Lecture notes: changing a nanobody that faces Csm2

The target is the CRISPR system Cms protein Csm2 from Desulfovibrionaceae, and the binder is a nanobody.

Target sequence: MIRYYTDKGTIDPELVDGQALKVARQLVVRYNDRIDQRNSIKSSQLRKFYGDVKSLELTWSNQQKSDAAFLGILPQIKMLKAKVAYAKGRGVVTHYFAQWIGDNVDQISKPDDFKAFLLHFEAVVGFCYGEGLKD
Starting binder sequence: QVQLQESGGGLVQAGGSLRLSCKASGITLSDSIMTWYRQAPGKERELVALIISESGPVTVDSVKGRFTISRDNVQNTVYLEMNNLKPEDTAVYYCNADEFIEVKEYWGQGTQVTVSS

A model of the two together, with the target as the first chain:
């Protein structure tokens, strides 16, 4: 389970470091020093979901990242679970990716949670690229 | 029209330093994943470093502690500071921009870095 906050309630630095790297290494699976395409997230799908999350952040930012604006996008944040479940059912994302998205979305109820998720997802994308995930 | 123009490459002795620049036009750096790649002759292109929006920079293990990626949003330019250069760093270095929302990717022409022993 990904941990957003330290015991003192601050954003955990490992969220964008060790935790994100571990996630990336489970998203980009290797077999004999090559990316196992069957068991790895496809670059196009990783980018699609990341773009969806960034689009929600942009909507929120256009309203000064207010708490009221956050409540307005919260249903769309929660819909990411349905989107990834649909993608999993179609076989276009891995079970691990769908679980990871769902676990993160389940933790999001307030603005700081979404900020933590944004930082985490951004770091995971970076580490996936660092692991060689690019079409 | 989007353009990425790399500069700052050249010939340098092992242990030396170079600063590469990638000036972007037609895009905003903070709306893109900005990446430096390199390709040595006969080898596959490899990621060297990237910088995303609010996250800190990411570098690959082979250059960690020696290379630093940064950006200047006013000049719309991404930099790669390369220190303690080694002959194995010899390659053409490419700047890449990958826009977050529109899923469009752009490449520069590349700049040659040659590190002599």

Every structure, contact and binding effect described here was computed, not measured in a laboratory. Residues are numbered sequentially along each chain as shown.

1. The first variant carried two mutations, S55H in CDR2 and D98N in CDR3. It ranked lower than the starting design, which therefore remained the parent. S55H swaps a small polar side chain for a larger ring, and D98N removes a negative charge. Neither design was given a reliable placement on the target, so there were no contacts to compare, and the cause of the lower rank stays open.

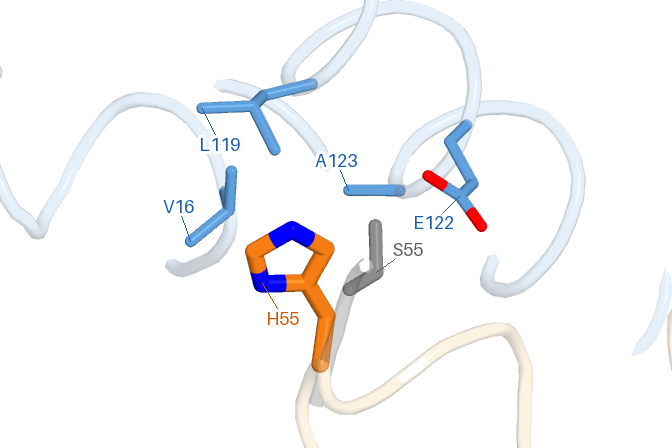
The S55H mutation in the binder, with the old side chain in gray, the new one in orange, and target residues V16, L119, E122 and A123 in blue. Throughout, dashed lines are the polar contacts of just the one model drawn; the description keeps to bonds found in a majority of the models.

2. The next variant changed two more CDR2 positions, G56T and V58I. It ranked higher and became the new parent. The binder now had a dependable modelled placement. In it, T56 formed an H-bond to the target's E122 and packed against the same residue, while I58 lay against the target's G126. Both new side chains are larger than the ones they replaced, which probably gave CDR2 more surface to offer. The two mutations came together, so their shares cannot be separated.

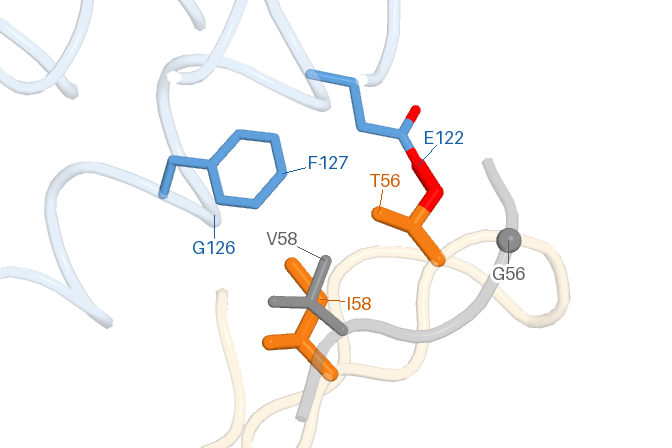
The G56T and V58I mutations, with target residues E122, G126 and F127.

3. Here both mutations were in CDR3 and both introduced tryptophan: F100W and E105W. Predicted affinity decreased by a large margin, and the parent was kept. In the parent, F100 packed against the target's Y50, while E105 had no lasting contact with the target. The variant had no trustworthy placement, so the fate of either tryptophan is unknown. One possible reason is bulk: two large rings may have been hard to fit at once.

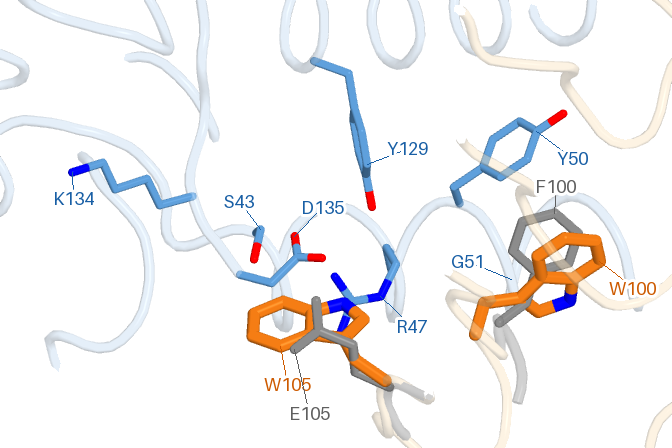
The F100W and E105W mutations laid onto the parent's pose, with target residues S43, R47, Y50, G51, Y129, K134 and D135.

4. This variant trimmed two side chains, with I33V in CDR1 and S55A in CDR2. It ranked far lower, and the parent stayed in place. I33 had packed against the target's R47 and Y129, and S55 had only brushed E122. Valine is slightly smaller than isoleucine, and alanine lacks serine's hydroxyl, so some contact may have been lost. That seems modest beside so large a drop, and with no reliable pose for the variant the contacts leave most of it unexplained.

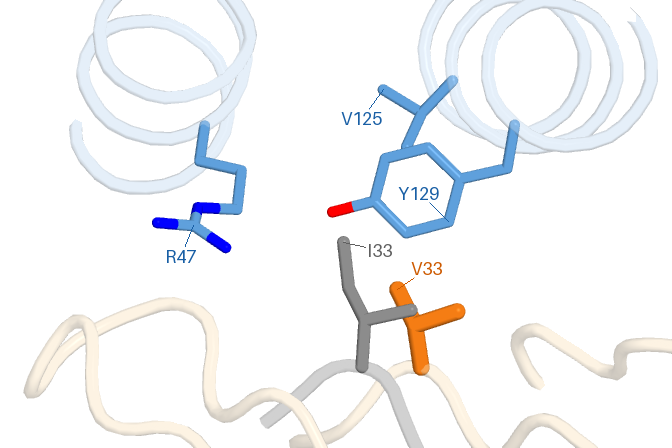
The I33V mutation, with target residues R47, V125 and Y129.

5. Positions 100 and 105 of CDR3 were changed again, this time as F100D and E105H. The pair was predicted to weaken binding greatly, so the parent did not change. F100 had packed its ring against the target's Y50. Aspartate is small, charged and without a ring, so it probably could not replace that packing. E105 had no steady contact to lose, and what H105 did is unknown, because the variant was not placed reliably.

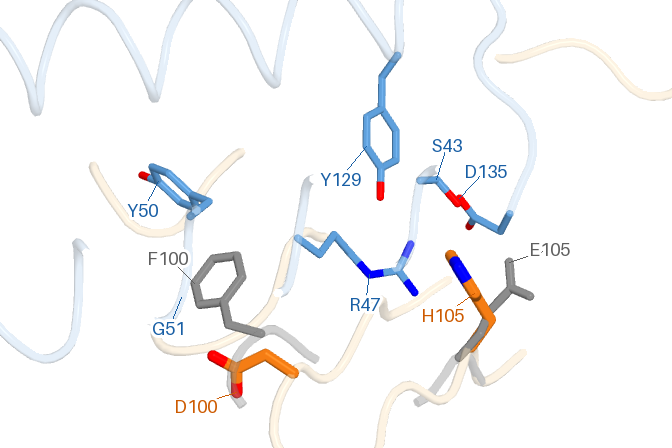
The F100D and E105H mutations laid onto the parent's pose, with target residues S43, R47, Y50, G51, Y129 and D135.

6. I52V in CDR2 was paired with F100W in CDR3. The variant ranked level with the parent, which was retained. V52 kept the packing that I52 had made with the target's Y50, E122 and V125. W100 still packed on Y50 and also reached R47, G51 and K54, as its larger ring system might allow. Elsewhere, the binder's D98 gained packing on Y129, while S53 exchanged its H-bond to E122 for packing on it. These gains and the lost H-bond may have offset each other.

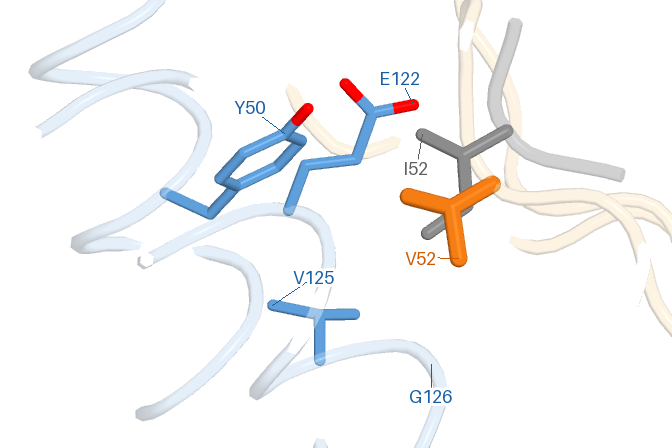
The I52V mutation, with target residues Y50, E122, V125 and G126.

7. Two CDR3 mutations followed, D98N and F100Y. Predicted affinity decreased sharply, and the parent was carried on. D98 had made a salt bridge with the target's R47, packed against it, and formed an H-bond to Y129. Asparagine is neutral and cannot form that salt bridge, which probably contributed to the fall. F100Y keeps an aromatic ring but adds a hydroxyl where F100 had packed on Y50. Its share is unknown, since no dependable pose was found.

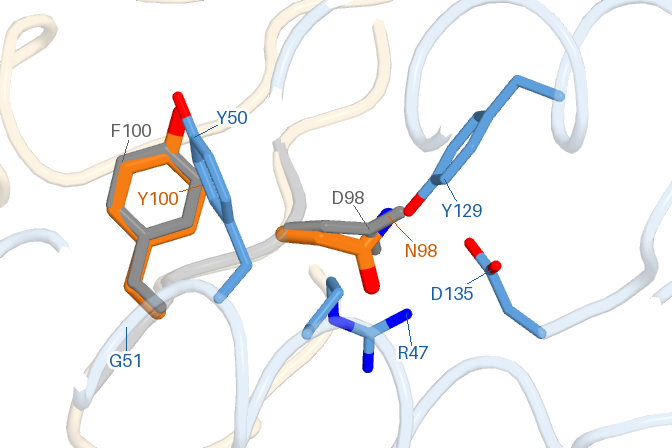
The D98N and F100Y mutations laid onto the parent's pose, with target residues R47, Y50, G51, Y129 and D135.

8. This variant joined T35V in CDR1 to D98F in CDR3. It ranked lower than the parent, which was kept. T35 had made only marginal contact with the target's Y129, whereas D98 held the salt bridge with R47 and the H-bond to Y129. Phenylalanine has no charge with which to answer the arginine, a likely part of the loss. The variant's own placement was unreliable, so any new contacts cannot be read.

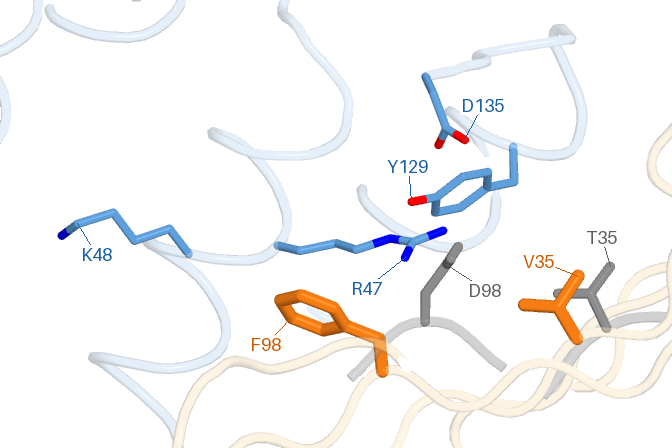
The D98F and T35V mutations, with target residues R47, K48, Y129 and D135.

9. Late in CDR3, V103Q was combined with E105W. This variant was predicted to strengthen binding, and it became the new parent. V103 had packed on the target's S44 and K48. Q103 instead packed on R47 and used its side chain to form an H-bond to R47's backbone. E105 had lacked a steady contact, while W105 packed on R47 and Y129. A broad aromatic side chain probably suits this surface better than the shorter acid did. The whole pose also shifted: I33 moved from Y129 to E122 and V125, and I52 left Y50 and V125 for A123. The gain therefore cannot be assigned to one mutation.

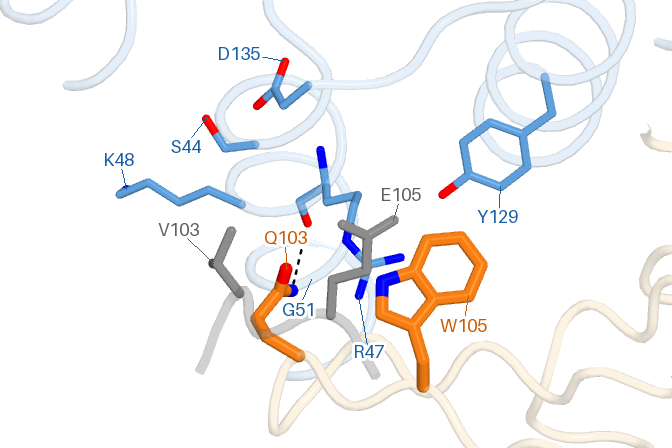
The V103Q and E105W mutations, with target residues S44, R47, K48, G51, Y129 and D135.

10. On this new parent, F100W was tried with K104Q, both in CDR3. The variant ranked far lower and was not carried forward. F100 now packed on the target's R47, Y50 and V125, and K104 made only slight contact with R47. The larger tryptophan may not have fitted the space that phenylalanine filled, but the variant had no reliable pose in which to check this.

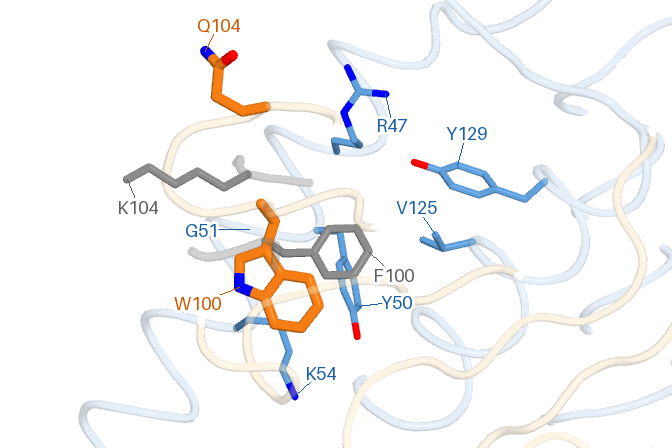
The F100W and K104Q mutations, with target residues R47, Y50, G51, K54, V125 and Y129.

11. Next came two CDR2 mutations, I52T and S55R. Predicted affinity increased by a large margin, and the variant became the parent. The contacts do not show why. T52 kept the packing on the target's E122 but lost I52's packing on A123, and neither S55 nor R55 held a steady contact with the target. Threonine's polarity may suit a place beside the charged E122, but that is only a guess, and neither mutation was tested alone.

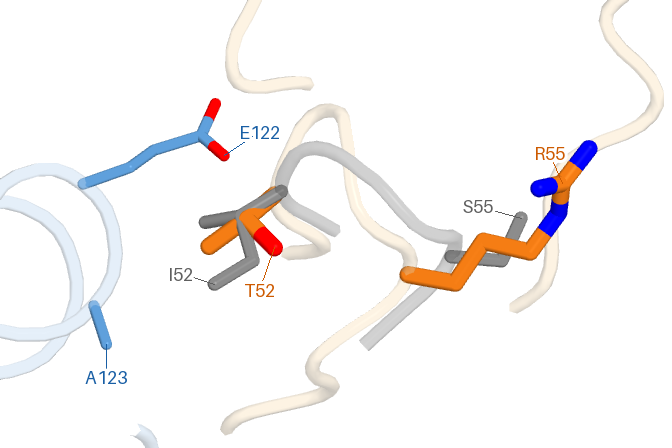
The I52T and S55R mutations, with target residues E122 and A123.

12. Positions 103 and 105 were revisited with Q103V and W105D. This variant ranked far lower, and the parent was retained. V103 still packed on the target's R47 but lost the H-bond to its backbone. W105 had packed on R47 and D135, and D105 made a salt bridge with R47 instead. The new charge pairing apparently did not make up for the aromatic surface and the H-bond that were lost.

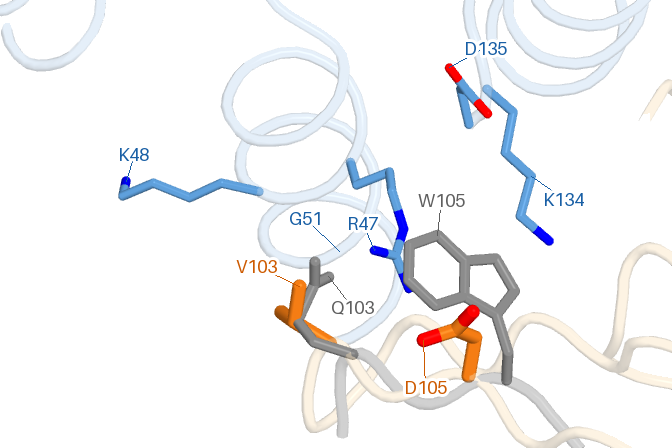
The W105D and Q103V mutations, with target residues R47, K48, G51, K134 and D135.

13. F100W and K104Q were then tried together again, now on the parent carrying T52 and R55. The pair was once more predicted to weaken binding greatly, and the parent stayed. This time the pose could be read. W100 packed on the target's Y50 and K54 but lost F100's contacts with R47 and V125. Q104 touched R47 as lightly as K104 had. The neighboring I101 lost its packing on K54, S55 and L58, while T56 gained contact with V16. The bulk of tryptophan probably disturbed this part of the loop.

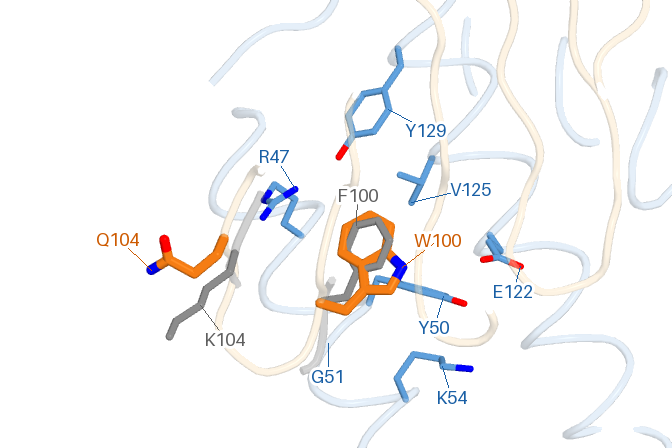
The F100W and K104Q mutations on the later parent, with target residues R47, Y50, G51, K54, E122, V125 and Y129.

14. D98W and K104E were both in CDR3. The variant ranked far lower than the parent, which was kept. D98 had made a salt bridge with the target's R47, along with an H-bond to Y129 and packing against it. Tryptophan is uncharged and cannot keep the salt bridge. K104E placed a new negative charge near R47, yet the variant as a whole still fell. Its pose was unreliable, so the separate effects remain hidden.

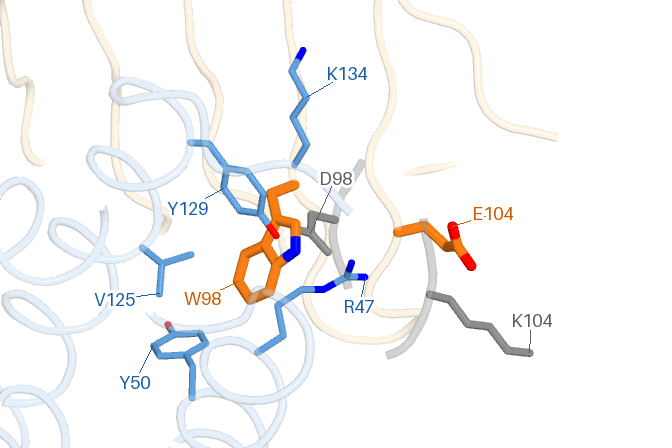
The D98W and K104E mutations, with target residues R47, Y50, V125, Y129 and K134.

15. D31R in CDR1 was joined to E99S in CDR3. The variant ranked lower, and the parent was unchanged. D31 had barely met the target's K54, while R31 formed a salt bridge with E57 and packed on L58. S99 touched R47 as slightly as E99 had. On contacts alone this looks like a gain, so they do not explain the decline. A new salt bridge is no guarantee of stronger predicted binding.

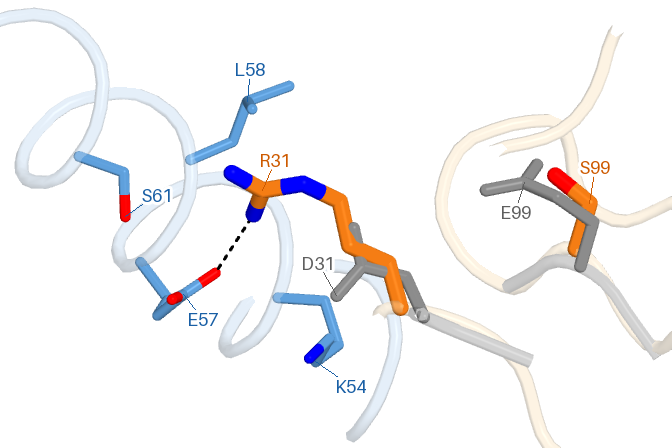
The D31R and E99S mutations, with target residues K54, E57, L58 and S61.

The best design overall is the variant from paragraph 11, which carries G56T, V58I, V103Q, E105W, I52T and S55R. It ranked far higher than the starting design.

Final binder sequence: QVQLQESGGGLVQAGGSLRLSCKASGITLSDSIMTWYRQAPGKERELVALITSERTPITVDSVKGRFTISRDNVQNTVYLEMNNLKPEDTAVYYCNADEFIEQKWYWGQGTQVTVSS

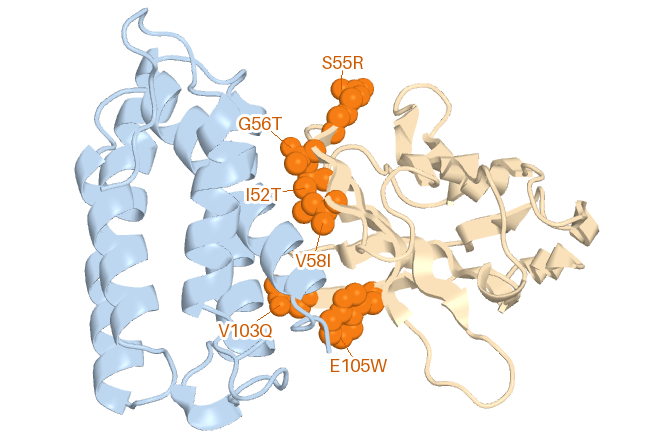
The whole final complex, with the target in pale blue, the binder in pale orange, and the side chains that differ from the start as orange spheres.

What this target wants from a binder

The predictions favor a negative charge facing the target's R47. D98 fills that role with a salt bridge and adds an H-bond to Y129. Asparagine, phenylalanine and tryptophan at 98 all ranked lower, though always beside a second mutation.

At position 100 they favor phenylalanine, which packs on R47, Y50 and V125. Aspartate and tyrosine fell far behind in their pairs. Tryptophan was level once, beside I52V, and far lower in its other pairs, so extra bulk is a risk here.

Near the end of CDR3, glutamine at 103 and tryptophan at 105 did well as a pair, and replacing both together was costly. Since E105W did poorly beside F100W, its value seems to depend on its surroundings.

In CDR2, the target's E122 calls for polar partners. S53 and the backbone of E54 form H-bonds to it, and T52 packs against it. I58 offers a greasy side chain to G126 and F127. R55 came with a large gain but has no steady contact, so its role is unclear. In CDR1, I33 packs on E122 and V125, and shortening it alongside S55A ranked far lower.

The predictions advise against giving up the charge at 98, crowding position 100, or trading W105 and Q103 for a lone salt bridge.